Q: The target is the thioredoxin-like negative regulator of GroEL from Pseudoteredinibacter isoporae: MSNRLIELSKSGHTSNPPLLLLWFSAQWCGPCRTMIPVFNQAQDSYAEVMNIIKVDVDQEQQLVSEFGIRAVPSFVLVGPNGVVDSRSGLAGYEELSQWFDHHLATFQN

The starting binder is a nanobody: QVQLVESGGGLVQPGGSLRLSCAASGFTISDYDMGWFRQDPGKEREFVAALLRYDGDTAYADSVKGRFTISRDNAKNTLYLQMNNPKPEDTAVYYCARFDDDENILISGGPDYWGQGTQVTVSS

Predicted complex (target, then binder):
Amino acid sequence: MSNRLIELSKSGHTSNPPLLLLWFSAQWCGPCRTMIPVFNQAQDSYAEVMNIIKVDVDQEQQLVSEFGIRAVPSFVLVGPNGVVDSRSGLAGYEELSQWFDHHLATFQN
Amino acid sequence: QVQLVESGGGLVQPGGSLRLSCAASGFTISDYDMGWFRQDPGKEREFVAALLRYDGDTAYADSVKGRFTISRDNAKNTLYLQMNNPKPEDTAVYYCARFDDDENILISGGPDYWGQGTQVTVSS
Repeated sequence: MSNRLIELSKSGHTSNPPLLLLWFSAQWCGPCRTMIPVFNQAQDSYAEVMNIIKVDVDQEQQLVSEFGIRAVPSFVLVGPNGVVDSRSGLAGYEELSQWFDHHLATFQN
Repeated sequence: QVQLVESGGGLVQPGGSLRLSCAASGFTISDYDMGWFRQDPGKEREFVAALLRYDGDTAYADSVKGRFTISRDNAKNTLYLQMNNPKPEDTAVYYCARFDDDENILISGGPDYWGQGTQVTVSS
């Protein structure tokens, strides 16, 4: 796990949220632009349980290589023990929220 | 047989101008999102500009906004980068690129074809 990823996993939270979401995007990516409202809604809705970080593939090439990202948008969920799941492609908020909720339930007692 | 051939590079003074061309063959340039990237030796390629196929919308890296303009000439099947007011920091090899033709809009891949590159040197 890179030092950059460690920095990102610690940003902005008062405790250790169960999941970190890496949201890989690019300025040249049409589908990524349509997802801006979905990103904002996810940030607002999941602020206390997930750290959601937008990763610009043109500026974070080490992370792109580390996670083998070959297309955008791509989404990588990272838990305490590494990658929990990943997916790619345009998605609506309801679809993504169901995916988040599935994995968040895994971390409950 | 997709080919992209860049030309128009060379030495330019700060504050001058230079226009790069990318002649495309083996496909129709207006059917694809197209872009320009640049690279210094020993570094990763850096996004410069893109021209989107469907509405002609453009995207630019912050470092070149207001100075560079991407365009195309469909009759000549050629992509252009107009470089105005270049700075020494713009010195690089410039590559023309075609983005992946994903039939599904759910996924946008990065460039699938690249030119050989053209050197631009901005004197200090």

How does it sit?

A: Every structure and outcome here is computed, with no binder made or measured. Numbering runs sequentially along each chain, without an antibody scheme.

Binder F47 and F99 rest on target W28, with F47 also reaching target Q27 and D58, while framework E44 meets target Q61. In CDR2, L52 lies against target R33 and D57 forms a salt bridge with it. In CDR3, I107 touches target A71, and L106 and S108 make backbone hydrogen bonds with target L90 and V72, respectively. This design is the first baseline.

Q: Does F99Y with G110V weaken or strengthen the association?

A: It is predicted to weaken it. Both CDR3 positions border target W28, F99 closely and G110 marginally. An added hydroxyl and a branched side chain may crowd that tryptophan, but no reliable pose emerges to show it.

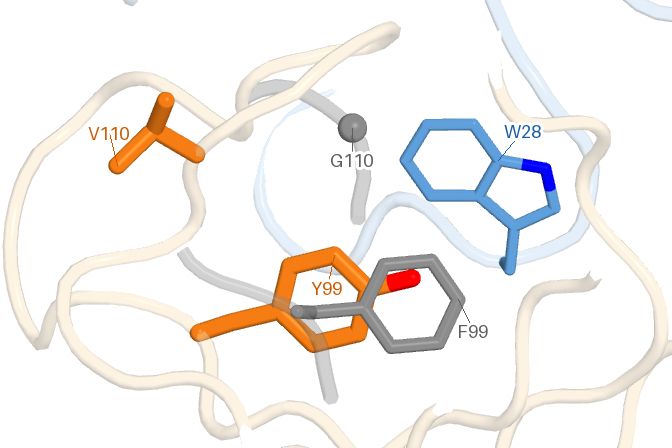
F99Y and G110V beside target W28, with old side chains gray, new ones orange and target residues blue. Each close-up shows one of several predicted models, with close polar atoms joined by dashes; only those that persist from model to model count as bonds in the text.

Q: Does the design with L52I, A59D and F99S bind less or more avidly than the baseline?

A: Less avidly, by prediction. Its placement is uncertain, but serine removes a ring from target W28, isoleucine reshapes the contact with target R33, and aspartate puts a charge where A59 grazes target Q27 and R33. Any could contribute.

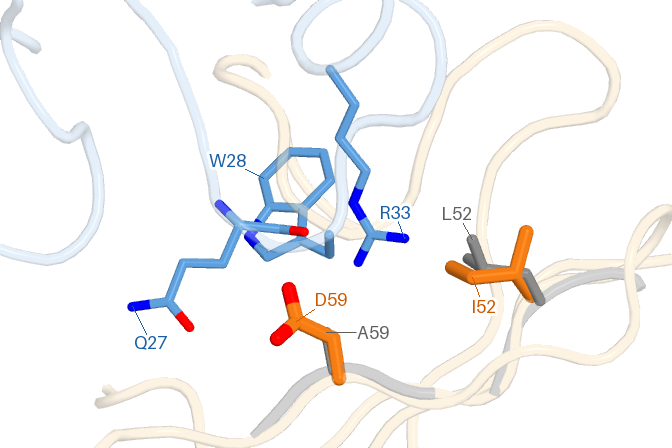
A59D and L52I laid onto the earlier pose, near target Q27, W28 and R33.

Q: What happens to binding with L106Q and S108A?

A: Predicted binding stays about level, so the baseline stands. Both original residues hydrogen-bond through their backbones, which may explain the tolerance, although the new pose is unresolved.

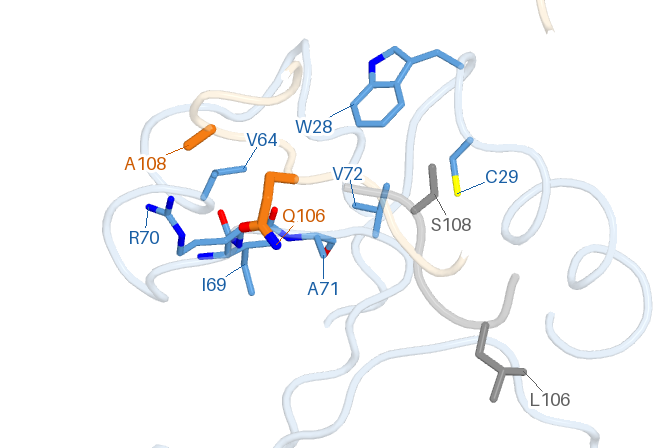
L106Q and S108A laid onto the earlier pose, with target W28, A71 and V72.

Q: Is G109A with G110S an upgrade?

A: No, a predicted downgrade. Binder G109 skims target R70 and A71, and G110 skims target W28. Glycine permits tight turns and close approaches, which CDR3 may need at one of these positions, but there is no dependable pose to check.

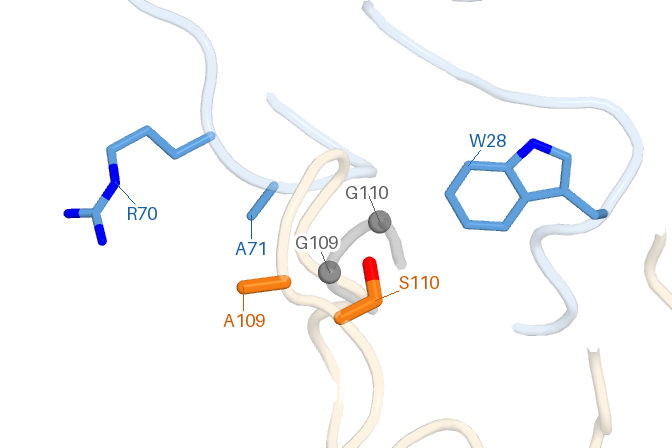
G109A and G110S near target W28, R70 and A71.

Q: Should I expect A50N, F99Y and G110S to boost binding?

A: No, expect a decline. All three add polar groups around target W28, which CDR2's A50 lightly touches. That ring plausibly prefers nonpolar neighbours, though this design cannot be placed reliably.

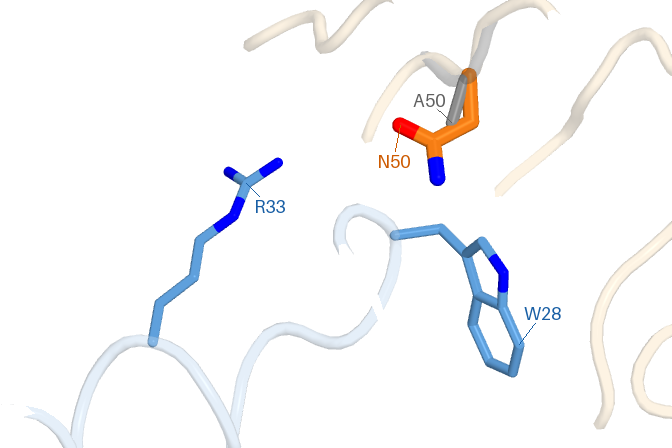
A50N laid onto the earlier pose, beside target W28 and R33.

Q: Claim: E103P with G109K binds better than the baseline. Agree or disagree?

A: Disagree; it is modelled as about equal and is not kept. CDR3 position 103 has no stable contact either way, and K109 only brushes target R70 and A71, as glycine does.

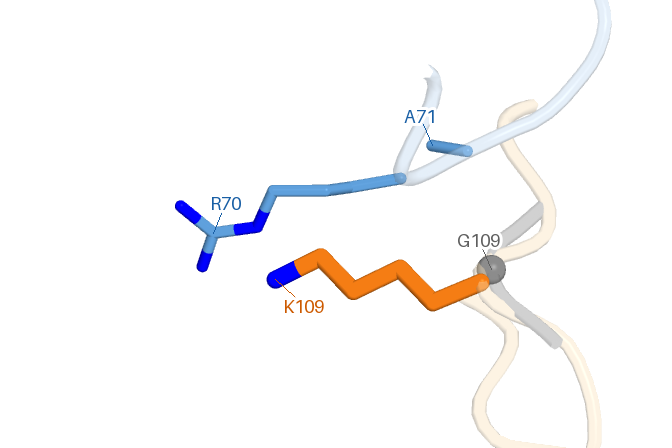
G109K beside target R70 and A71.

Q: Do L106V and S108R weaken or strengthen the association?

A: Neither, in the prediction, so the baseline stays. Binder residue 106 leaves target L90 for W28, C29 and P31, and takes over the backbone bond to target V72. Binder R108 instead lies against target V64 and R70, bonding to the latter's backbone. Gains and losses may cancel.

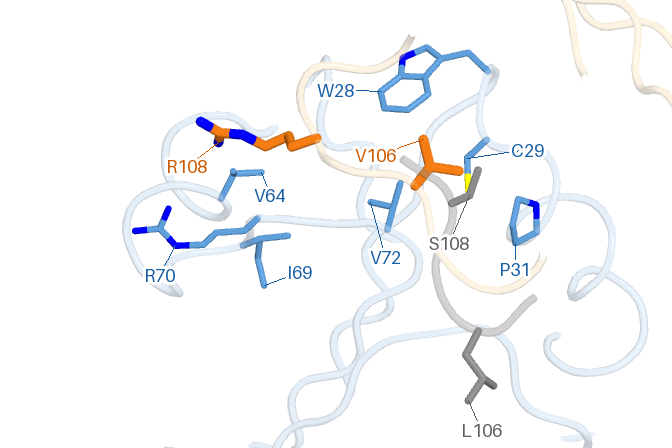
L106V and S108R near target W28, R70 and V72, with the old binder laid onto the new pose.

Q: With L52F and G109F, is binding less or more avid?

A: Far more avid, as computed, and this becomes the baseline. Binder F52 keeps the contact with target R33 and adds W28 and G30. Where glycine hardly touches, F109 covers target V57, V64, I69, R70 and A71, with a backbone bond to R70.

The pose shifts too: binder D55 gains a salt bridge with target R33, and binder I105 meets target G89 and bonds to L90's backbone. Burying more nonpolar surface probably helps, though neither substitution can take sole credit.

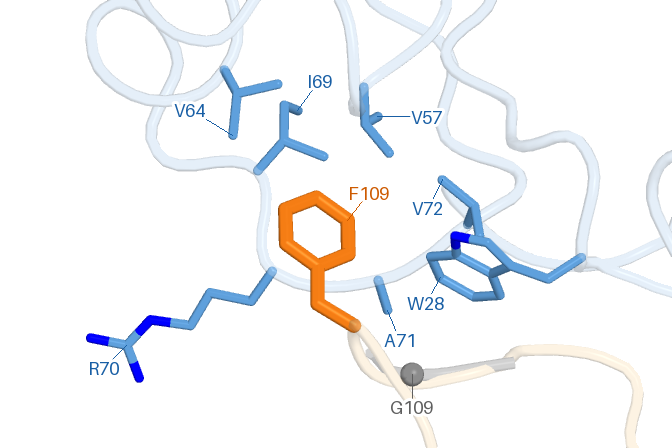
G109F among target V57, V64, I69, R70 and A71.

Q: What happens when the binder carries F52I, I105L and F109M?

A: Predicted binding deteriorates sharply, with no trustworthy pose. Both new rings are gone, and the side chain against target G89 and L90 changes shape. Since all the replacements are hydrophobic, greasiness alone seems insufficient.

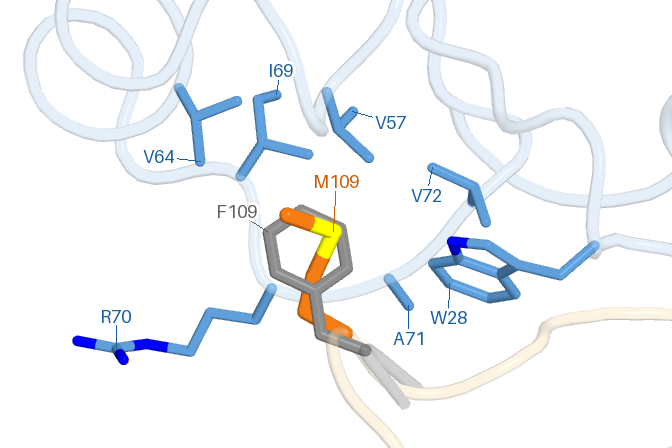
F109M with target V57, V64, I69 and R70.

Q: Is D33E with G110R an upgrade?

A: No, a large predicted downgrade. In CDR1, residue 33 still only grazes target G30, while R110 loses glycine's light touch on target W28. The pose moves: binder N104 gains target A71 and G89, but binder I105 trades target G89 and L90, backbone bond included, for W28. Bulky arginine may force that rearrangement.

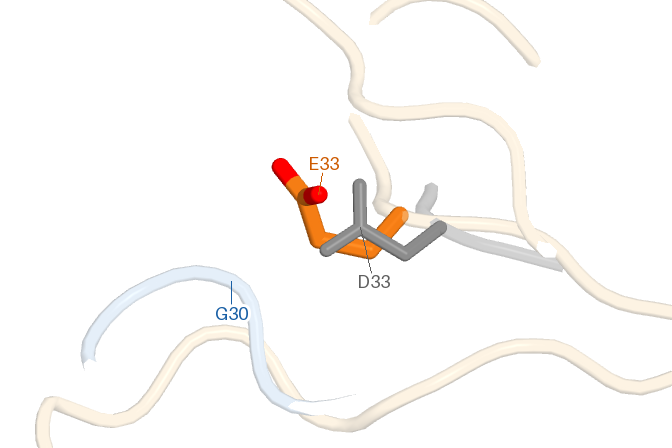
D33E beside target G30.

Q: Should I expect a boost from F52L and I107V?

A: No, expect a decline. Binder V107 preserves isoleucine's contacts with target W28, C29 and P31 and its backbone bond to V72, whereas L52 loses target G30. Binder D55, Y60 and F109 also lose links to target R33, Q27 and I69, respectively. The missing ring is a plausible cause, but is not isolated.

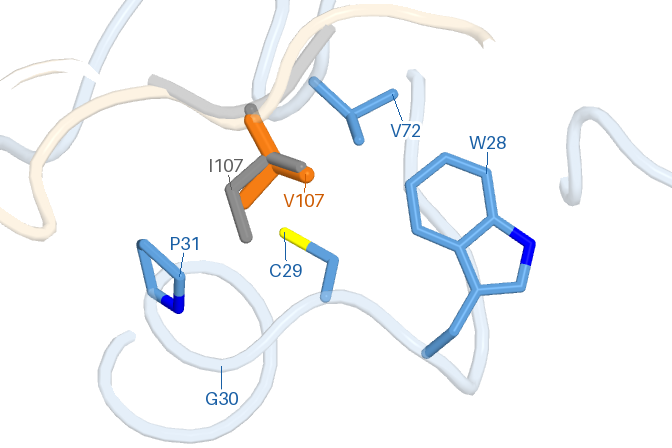
I107V with target W28, C29, P31 and V72.

Q: Claim: L106D with I107L beats the baseline. Agree or disagree?

A: Agree, it is predicted to bind better and becomes the baseline. CDR3 slides along the target. L107 keeps target W28 but leaves C29 and P31 for V57, I69, R70, A71 and V72, its backbone bond moving from V72 to R70. It thus takes over much of the site held by binder F109.

D106 gives up leucine's packing around target P73 and G89 and only skims R70 and A71, an exposure that should suit a charge. Binder E103 replaces I105 in bonding to target L90, while binder N104 and I105 meet target A71 and W28, respectively. The gain may come from this whole rearrangement.

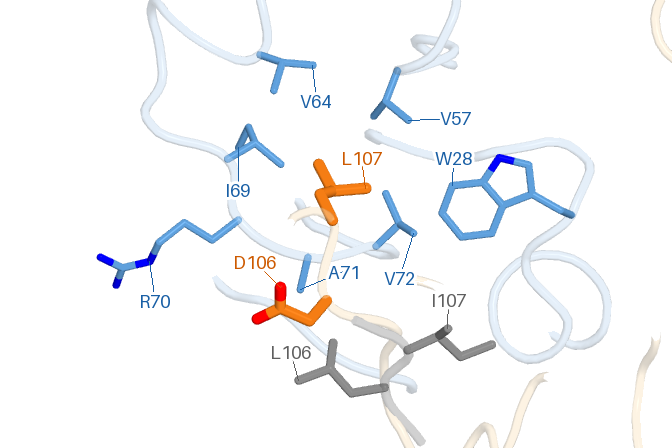
L106D and I107L near target W28, V57, I69 and R70, with the old binder laid onto the new pose.

Q: Do E103N, N104H and F109K weaken or strengthen the association?

A: They strengthen it in the prediction, and all three join the baseline. Binder N103 keeps the backbone bond to target L90 and adds packing on G89. H104 touches target A71 as asparagine does. Position 109 now has no lasting contact with either side chain, so lysine may suit it better than an exposed ring. Binder I105 loses target P31, and these small changes only partly explain the gain.

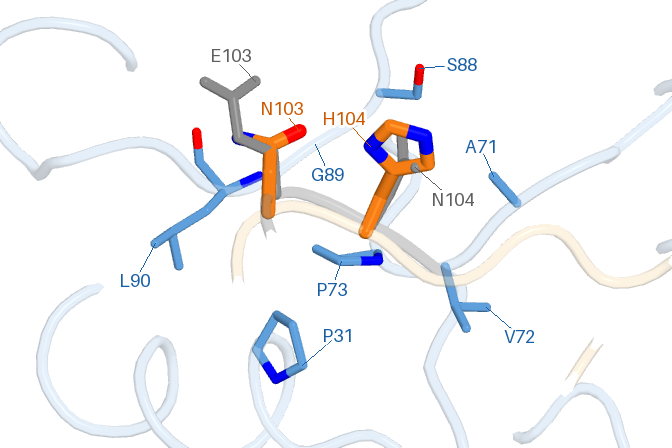
E103N and N104H near target A71, G89 and L90.

Q: Does the design with F52V, T58S and L107S bind less or more avidly?

A: Far less avidly, as modelled, and without a settled pose. Binder T58 is only marginal to target R33, so likelier causes are losing the ring at 52 and putting a small polar serine where leucine covers the target's hydrophobic patch.

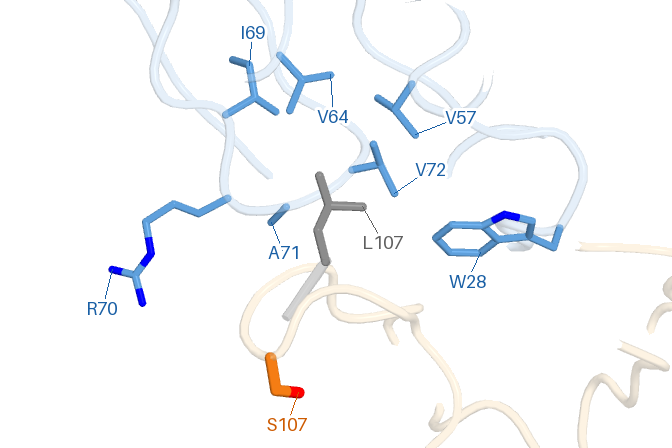
L107S laid onto the earlier pose, among target W28, V57, I69 and V72.

Q: What happens to binding with I29L and D55G?

A: It is expected to stay level, and neither substitution is kept. CDR1 position 29 and CDR2 position 55 lack persistent contacts before and after, as D55's earlier salt bridge is already absent from this baseline.

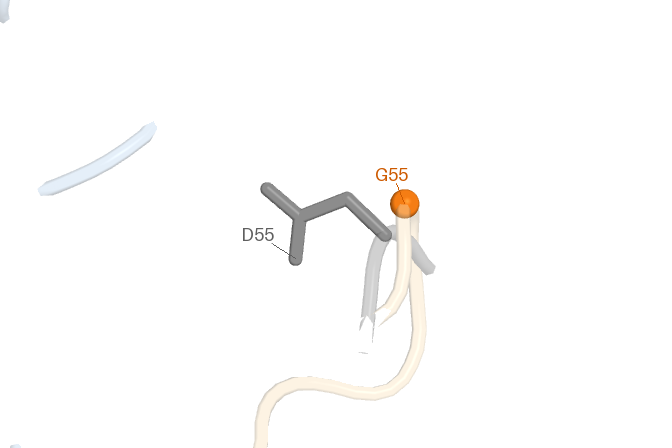
D55G, with no target residue close enough to draw.

Q: Is F52N with D102W an upgrade?

A: No, a steep predicted downgrade. Binder N52 loses target W28 and merely brushes G30, R33 and T34, although binder A59 gains packing on target R33. In CDR3, W102 stays as peripheral to target P31 and L90 as aspartate. That points toward the lost phenylalanine.

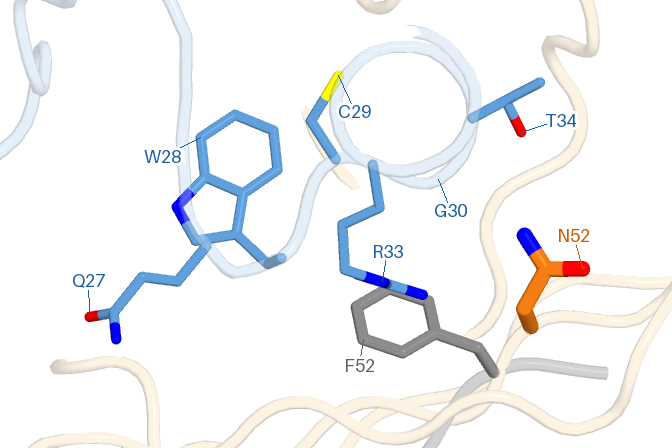
F52N near target W28, G30, R33 and T34.

Q: Should I expect D57N and L107K to boost binding?

A: No, expect a large decline. Neutral N57 loses the salt bridge to target R33. K107 leaves the hydrophobic patch and touches only target A71 and G89, probably because burying a charge is costly. Binder N103, H104 and I105 also lose their holds on target L90, A71 and W28, respectively.

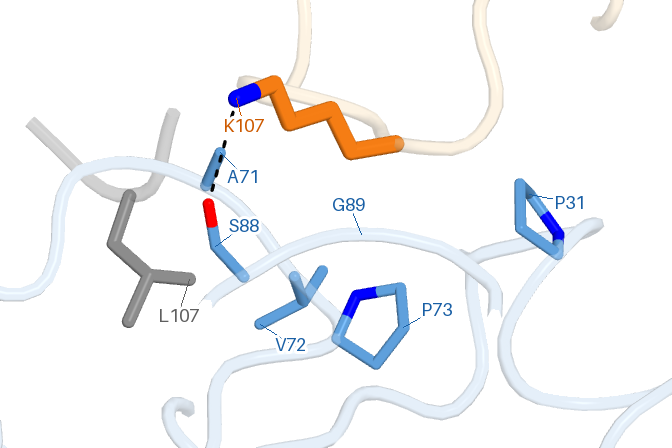
L107K near target A71 and G89, with the old binder laid onto the new pose.

Q: Claim: F52D, N103V and L107Q make a better binder. Agree or disagree?

A: Disagree; predicted binding is far worse. Two hydrophobic residues touching target W28 turn polar, which probably undermines their packing. Without a credible pose, it is unclear whether V103 retains the backbone bond to target L90.

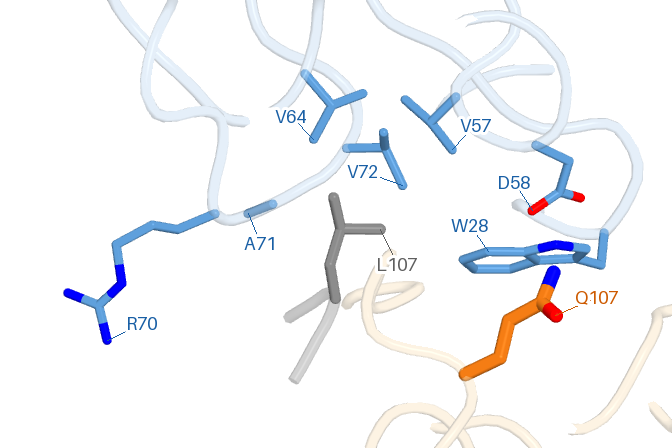
L107Q laid onto the earlier pose, near target W28, V57 and V72.

Q: Which design is best overall?

A: The one carrying L52F, E103N, N104H, L106D, I107L and G109K, which is predicted to bind far better than the start and has a confidently modelled interface: QVQLVESGGGLVQPGGSLRLSCAASGFTISDYDMGWFRQDPGKEREFVAALFRYDGDTAYADSVKGRFTISRDNAKNTLYLQMNNPKPEDTAVYYCARFDDDNHIDLSKGPDYWGQGTQVTVSS

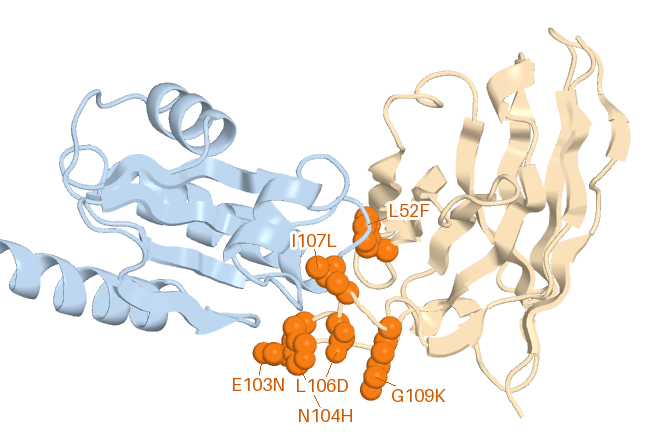
The final complex, with the target pale blue, the binder pale orange and side chains that differ from the start as orange spheres.

Q: What does this target want from a binder?

A: The predictions favor a nonpolar enclosure for target W28, built from binder F37, F47, A50, F52, F99, I105 and L107. They prefer phenylalanine at 52, spanning target W28, G30 and R33, and leucine at 107 on the patch around target V57, I69 and V72. An acidic residue at binder 57 pairs with target R33. Backbone bonds from binder 103, 105 and 107 to target L90, V72 and R70 align CDR3, while binder Y60 bonds to target Q27. In this pose, charges are tolerated at binder 106 and 109.

They disfavor smaller or polar residues at binder 52 and 107, and designs that replace F99 or G110 or neutralize D57. Because the substitutions come in groups, each of these preferences remains an inference.